The target is a bacterial oxidoreductase C-terminal domain-containing protein.

Target sequence: MPWQWSDQYDLKLQMAGIKNECDRTVLRGAPSSQRFCIFHLKEDRLHCVEAINSPQEFASGKQFIAAGARIDVERLGNPAVPLNDAIA

Starting nanobody, numbered sequentially along the chain: QVQLQESGGGLVQAGGSLRLSCAASGRGLNFLLMGWFRQAPGKEREFVAAVEWERGFTYYADSVKGRFTISRDNAKNTVFLQMNSLKPEDTAVYYCAGYDRYTRGSDNYVRDYWGKGTQVTVSS

Here is the predicted structure of the unmutated complex.
Amino acid sequence: MPWQWSDQYDLKLQMAGIKNECDRTVLRGAPSSQRFCIFHLKEDRLHCVEAINSPQEFASGKQFIAAGARIDVERLGNPAVPLNDAIA
Amino acid sequence: QVQLQESGGGLVQAGGSLRLSCAASGRGLNFLLMGWFRQAPGKEREFVAAVEWERGFTYYADSVKGRFTISRDNAKNTVFLQMNSLKPEDTAVYYCAGYDRYTRGSDNYVRDYWGKGTQVTVSS
């Protein structure tokens, strides 16, 4: 399948939480897929999610932030691991 | 409008090194991440390396870990790729990409920008 580049396509960004004072970021998903997330953590707890064309991950990220859940960073960054299994 | 310009490609013998640069220009840049992708003839474009812009965390494809290092200069909106221990299979056009955040109305978006690419050729 041919790959096509276009500057006219914008990726939807859903953001929740606060990036200030975070000490780590975790990338989940491949940027070339146009579906991926950047999670911002402080002391292994999720403080902000930036979800690119990823509404289910956005919804889960909001729940993790509200719950103050401790995150397994390696599992969070591994898209083969279901997102709920990244809760420690 | 964001423009990305790669430089530093060329011909090198196996085992050698090259350093690629990519400078981003534009107003109001708010990068989520920048990185490098490559495409060999007849193959799909593949991820090489990325740096998350705000905190500088780096990510690498398994095929380049330990040999390539991505770095950034925030003040100049520039990303670098140091490529050591080059192999013939690293031969490709290397593309710089930047993922820039912006808002339109009350909605948030990311737009990906791509350079035109720089050829890297590794001879055996």

All structures and outcomes here are model predictions, untested by experiment.

Q: What do Leu32→Ala and Tyr99→Arg do to the starting nanobody, the first template?

A: Leu32 in CDR1 rests against the target's Phe36, Ile38, Glu50 and Ile52. Tyr99 in CDR3 touches target Pro31 and Phe36 and hydrogen-bonds to Pro31's backbone. The modelled interaction gets much weaker, and no reliable binding position emerges. Removing bulk and adding charge could each spoil this largely hydrophobic patch.

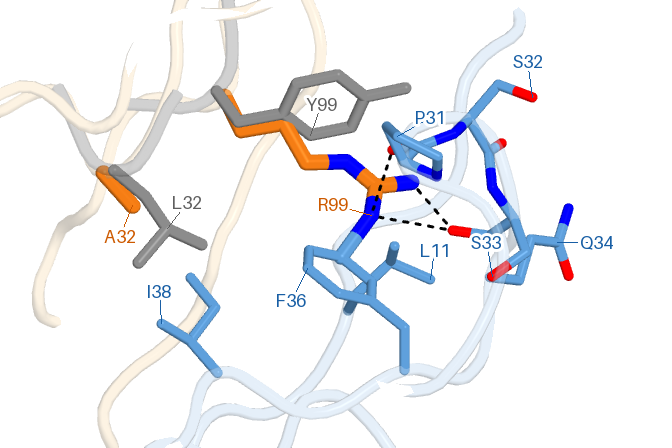
Leu32→Ala and Tyr99→Arg near target Pro31, Phe36 and Ile38, with old side chains gray, new ones orange and target residues blue. These views use one predicted model apiece and draw its polar contacts as dashes; the text follows the consensus of the predictions, so the two can differ.

Q: What about Leu32→Gly with Arg55→Leu?

A: Leu32 covers that same patch, while Arg55 in CDR2 hydrogen-bonds to the backbone of target Lys19 and Cys22. The calculation disfavors this variant. The nanobody shifts, Gly32 makes no lasting contact, and Leu55, whose side chain cannot hydrogen-bond, only grazes the target. Either loss may matter.

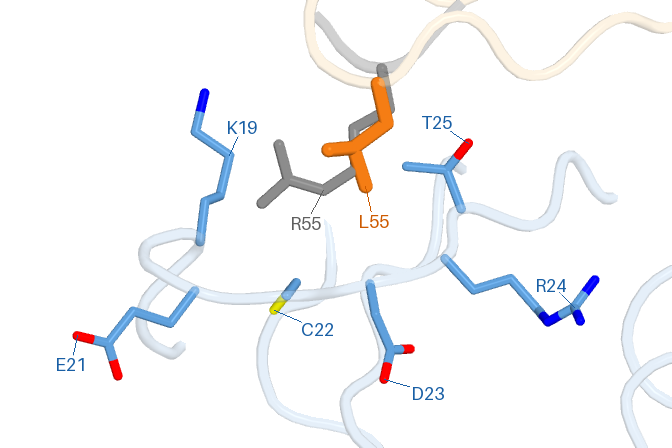
Arg55→Leu beside target Lys19, Cys22, Asp23 and Thr25.

Q: How do Tyr102→Ile and Asp107→Glu fare in CDR3?

A: Tyr102 hydrogen-bonds to target Asp10, and Asp107 forms a salt bridge with target Lys12. The modelled interaction gets stronger, and this variant becomes the template. Ile102 hardly reaches Asp10, while Glu107 keeps the bridge. Glutamate's extra length may suit it, but the contacts offer no clear explanation.

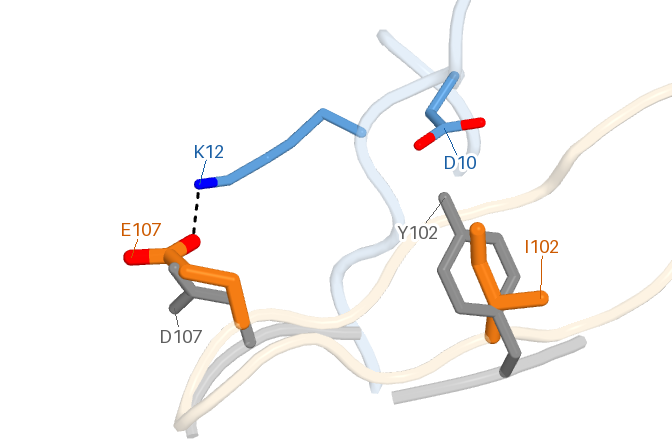
Tyr102→Ile and Asp107→Glu with target Asp10 and Lys12.

Q: What follows from Phe57→Thr, Tyr99→Phe and Asp112→Leu?

A: Phe57 lies against target Arg24, Tyr99 meets target Pro31 and Phe36, and Asp112 brushes target Gln8, Tyr9 and Gln34. The calculation favors the combination, making it the template. Phe99 keeps the ring's packing without the hydrogen bond, while Thr57 and Leu112 touch only lightly. Shedding polar groups may make burial easier, though no replacement can be credited individually.

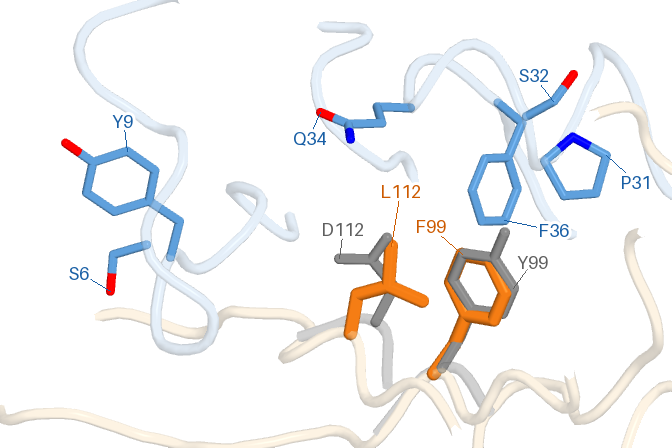
Tyr99→Phe and Asp112→Leu near target Tyr9, Pro31, Gln34 and Phe36.

Q: What happens with Glu54→Asp and Arg104→Gln?

A: Glu54 forms a salt bridge with target Lys19, and Arg104 with target Asp10. The modelled interaction is essentially unchanged, so the template stays. Asp54 keeps its bridge but sits near the like-charged target Glu50, and Gln104 loses steady contact. Arg104's bridge may be dispensable, unless opposing effects cancel.

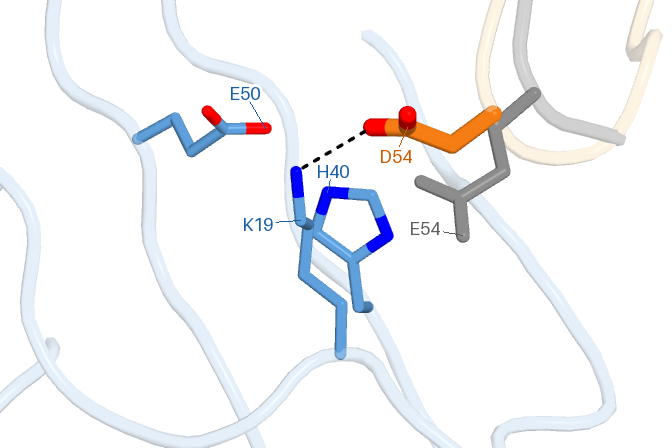
Glu54→Asp among target Lys19, His40 and Glu50.

Q: And Leu33→Val with Arg111→Ala?

A: Leu33 touches target Pro31 and Phe36, and Arg111 pairs with target Asp10. This variant is strongly disfavored by the calculation. The shorter Val33 only skims target Phe36 and Ile38, and Ala111 contacts target Gln8 instead. Thinner packing, the missing salt bridge or both could be responsible.

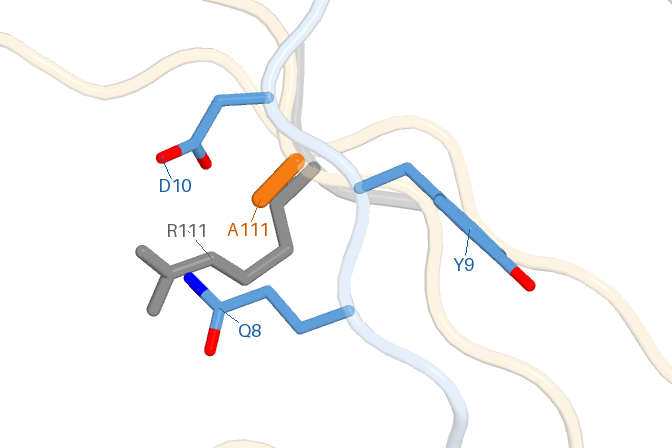
Arg111→Ala beside target Gln8, Tyr9 and Asp10.

Q: What is the effect of Arg55→Glu and Tyr109→Arg?

A: Arg55 hydrogen-bonds to target Thr25 and the backbone of target Cys22. Tyr109 lies along the target strand from Asp10 to Lys12. The modelled interaction weakens sharply. Glu55 finds backbone hydrogen bonds at target Arg24 and Thr25, but Arg109 touches only Asp10. Losing the ring's broad coverage is a plausible cause, though the charge reversal may contribute.

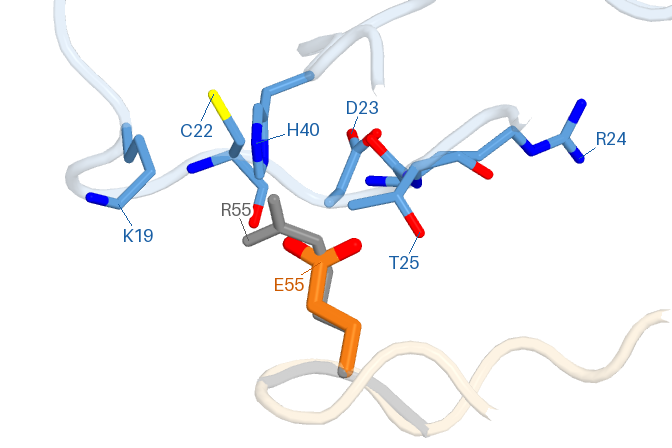
Arg55→Glu near target Cys22, Arg24 and Thr25.

Q: How does a variant with Leu33→Glu, Arg104→Tyr and Asn108→Gln compare?

A: Leu33 meets target Pro31 and Phe36, Arg104 pairs with target Asp10, and Asn108 touches target Leu13, bonding backbone to backbone. The calculation heavily disfavors it. Tyr104 hydrogen-bonds to Asp10 and Gln108 keeps the backbone bond, but Glu33 pairs with target Lys19, close to target Glu50. The nanobody shifts and its Leu32 loses most of its packing, suggesting that charge at 33 unsettles the hydrophobic patch.

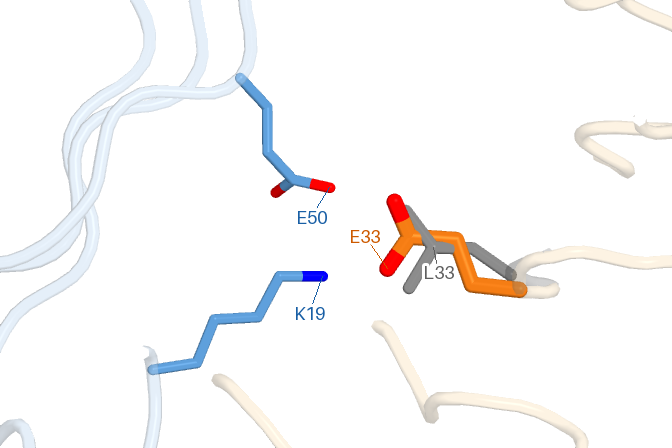
Leu33→Glu near target Lys19 and Glu50, with the template superimposed on the variant's pose.

Q: What if Leu32→Phe accompanies Tyr109→Arg?

A: Leu32 contacts target Phe36, Ile38, Glu50 and Ile52, and Tyr109 spans target Asp10 to Lys12. A much weaker modelled interaction results. Phe32 keeps leucine's partners, whereas Arg109 again reaches only Asp10. The repeat points toward Arg109, although phenylalanine could also crowd its site.

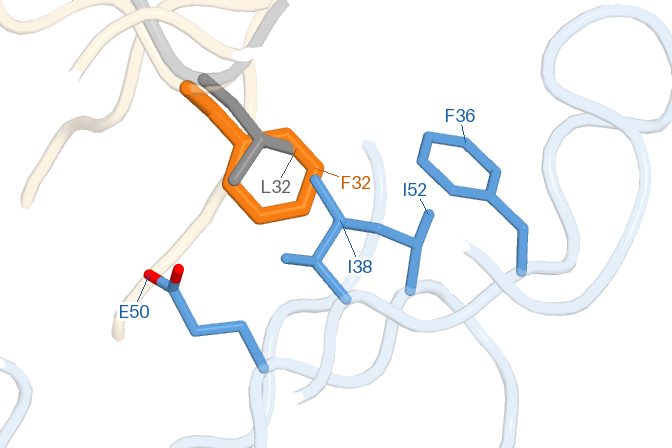
Leu32→Phe against target Phe36, Ile38, Glu50 and Ile52.

Q: What comes of Leu33→Tyr and Arg104→Phe?

A: Leu33 sits on target Pro31 and Phe36, and Arg104 bridges to target Asp10. The pair is strongly disfavored by the calculation. Tyr33 reaches target Ile38 and hydrogen-bonds to target Glu50, while Phe104 finds no steady partner. The nanobody shifts, costing Leu32 much of its packing. Since losing Arg104 was tolerated earlier, the bulky Tyr33 is the likelier cause.

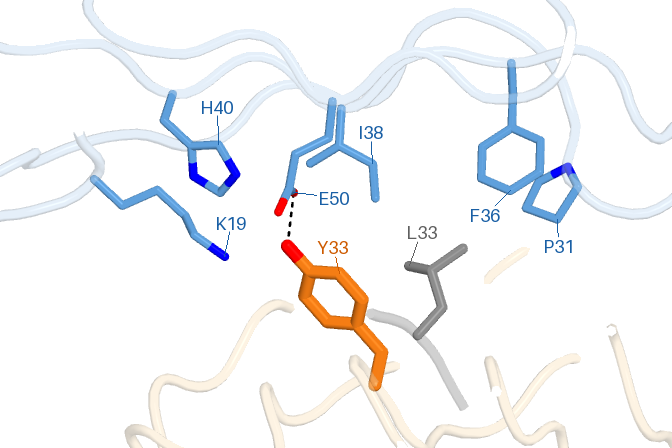
Leu33→Tyr near target Pro31, Phe36, Ile38 and Glu50.

Q: Where do Phe99→Lys and Asn108→Trp lead?

A: Phe99 contacts target Pro31 and Phe36, and Asn108 lies against target Leu13. The modelled interaction becomes far weaker, with no dependable placement of the nanobody. As with arginine earlier, a positive charge at 99 may suit these nonpolar neighbors poorly, but tryptophan's bulk could also interfere.

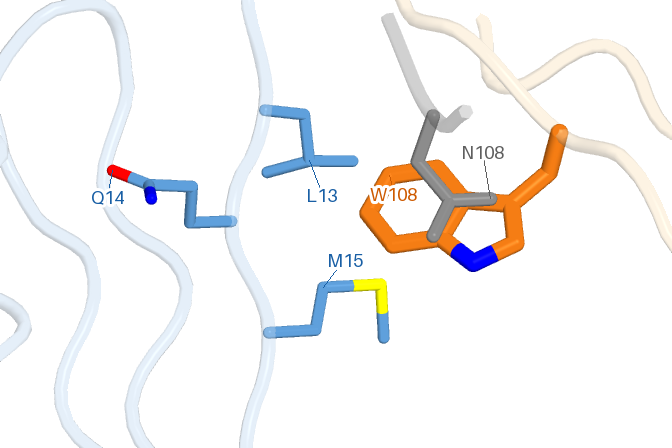
Asn108→Trp near target Leu13, Gln14 and Met15, with the variant superimposed on the template's pose.

Q: What about Asn108→Arg and Val110→Ile?

A: Both old residues touch target Leu13, and their backbones hydrogen-bond to target Leu13 and Leu11, respectively. The calculation shows no real preference, and the template is kept. Both bonds survive, and Ile110 adds packing against Leu11. Pairing through the backbone probably leaves some freedom in the side chains.

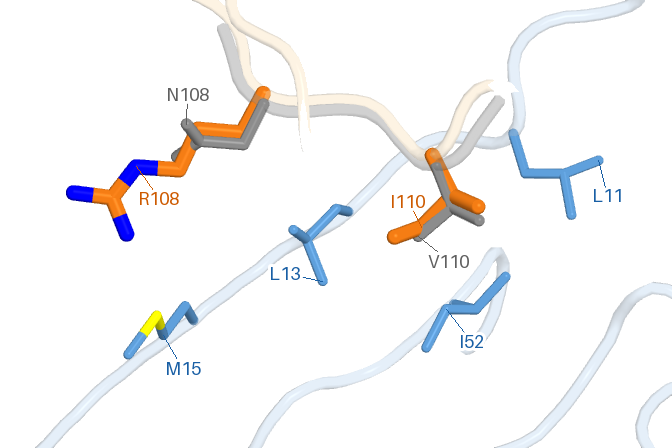
Asn108→Arg and Val110→Ile beside target Leu11, Leu13 and Ile52.

Q: How do Glu52→Ile and Glu54→Asp fare in CDR2?

A: Glu52 touches target Thr25, and Glu54 pairs with target Lys19. The modelled interaction strengthens, and this variant becomes the template. The nanobody's Ile52 contacts both Thr25 and target Ile38. Asp54 keeps the bridge and gains target His40, despite lying near target Glu50. Asp54 brought no gain alongside Gln104, so trading charge for hydrophobic packing at 52 seems the likelier explanation.

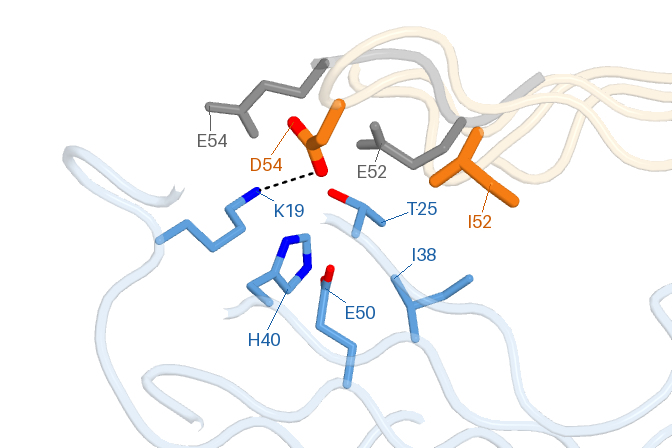
Glu52→Ile and Glu54→Asp among target Lys19, Thr25, Ile38 and His40.

Q: What do Ile102→Tyr, Tyr109→Trp and Tyr113→Met do?

A: Ile102 grazes target Asp10, Tyr109 covers target Asp10 to Lys12, and Tyr113 has no regular partner. The modelled interaction stays about level, leaving the template in place. Tyr102 hydrogen-bonds to Asp10, Trp109 covers the same strand, and Met113 touches target Gln8, while the nanobody's Arg111 loses its salt bridge. Another aromatic ring seems acceptable at 109.

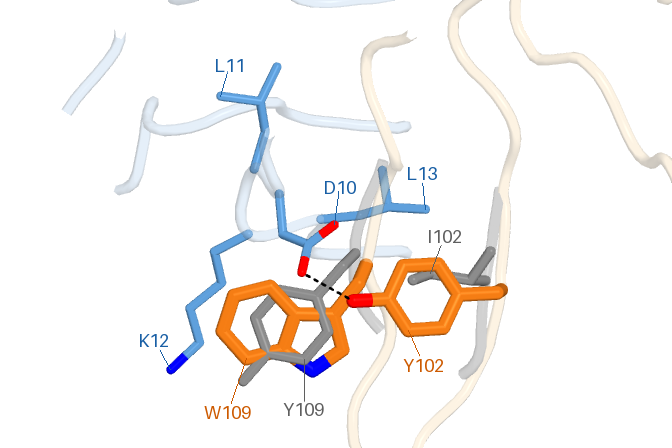
Ile102→Tyr and Tyr109→Trp along target Asp10 to Leu13.

Q: What happens with Asp54→Glu, Tyr59→Phe and Phe99→Met?

A: Asp54 contacts target Lys19 and His40, Tyr59 touches target Leu27 and hydrogen-bonds to its backbone, and Phe99 meets target Phe36. The calculation disfavors this variant. Glu54 keeps its salt bridge but loses His40, Phe59 keeps its packing but loses the hydrogen bond, and Met99 still touches Phe36. These small losses may add up.

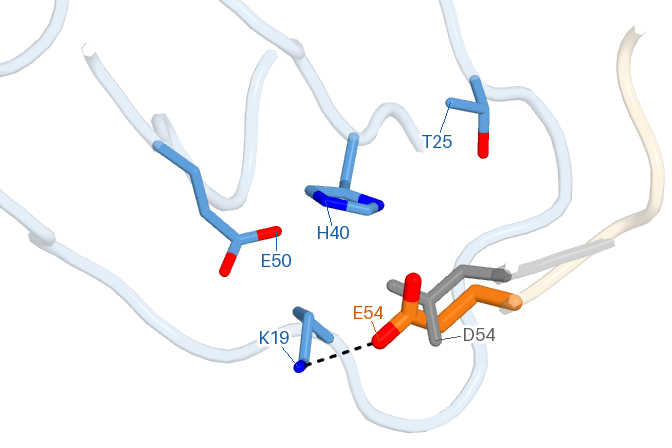
Asp54→Glu near target Lys19, His40 and Glu50.

Q: And Arg55→Thr with Ile102→Tyr?

A: Arg55 lies along target Cys22 to Arg24, hydrogen-bonding to Cys22's backbone and target Thr25, while Ile102 brushes target Asp10. Little changes in the modelled interaction, so the template stands. Thr55 keeps a hydrogen bond to Thr25, and Tyr102 gains one to Asp10 as the nanobody's Arg104 loses its bridge. Position 55 apparently need not be positively charged.

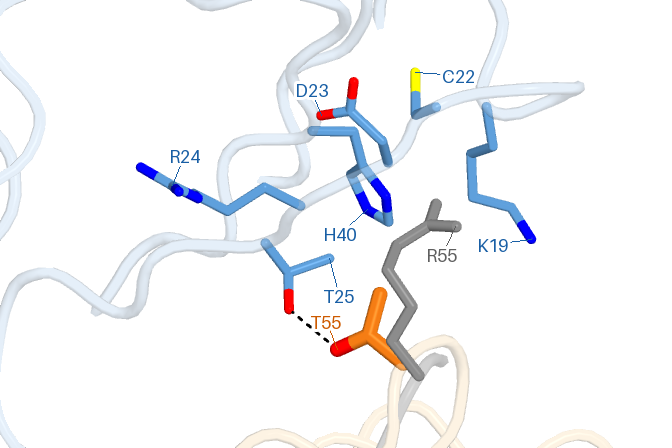
Arg55→Thr beside target Cys22, Arg24 and Thr25.

Q: Which design does the calculation favor overall?

A: The one carrying Glu52→Ile, Glu54→Asp, Phe57→Thr, Tyr99→Phe, Tyr102→Ile, Asp107→Glu and Asp112→Leu. Its modelled interaction is much stronger than the starting nanobody's, and its interface is confidently predicted.

Its sequence: QVQLQESGGGLVQAGGSLRLSCAASGRGLNFLLMGWFRQAPGKEREFVAAVIWDRGTTYYADSVKGRFTISRDNAKNTVFLQMNSLKPEDTAVYYCAGFDRITRGSENYVRLYWGKGTQVTVSS

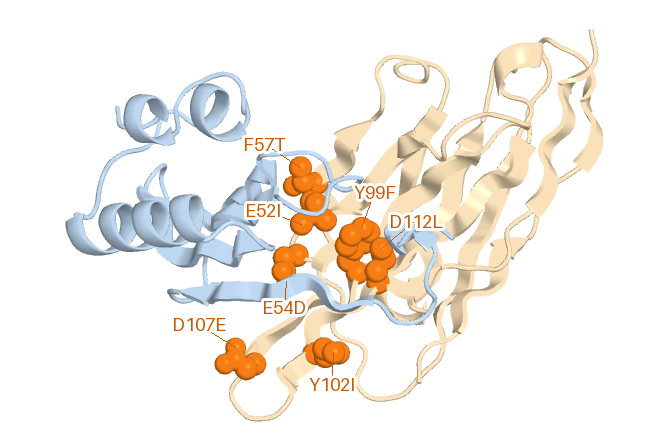
The final complex, with the target pale blue, the nanobody pale orange and side chains that differ from the start as orange spheres.

Q: What does this target want from a binder?

A: Because the replacements came in groups, individual preferences are inferred. The predictions favor hydrophobic cover over target Phe36 and Ile38, supplied by the nanobody's Leu32, Leu33, Ile52 and Phe99. They also favor CDR3 running along the target strand from Tyr9 to Leu13, with backbone hydrogen bonds from 108, 110 and 112 and an aromatic ring at 109.

Around this core, the favored design pairs Asp54 with target Lys19, Glu107 with target Lys12, Arg101 with target Glu50, and Arg104 and Arg111 with target Asp10, though these last bridges seem individually dispensable. Arginine or threonine at 55 and tyrosine at 59 supply further hydrogen bonds.

The predictions argue against shrinking or enlarging the leucines at 32 and 33, placing a negative charge at 33 or a positive one at 99, and exchanging the ring at 109 for arginine.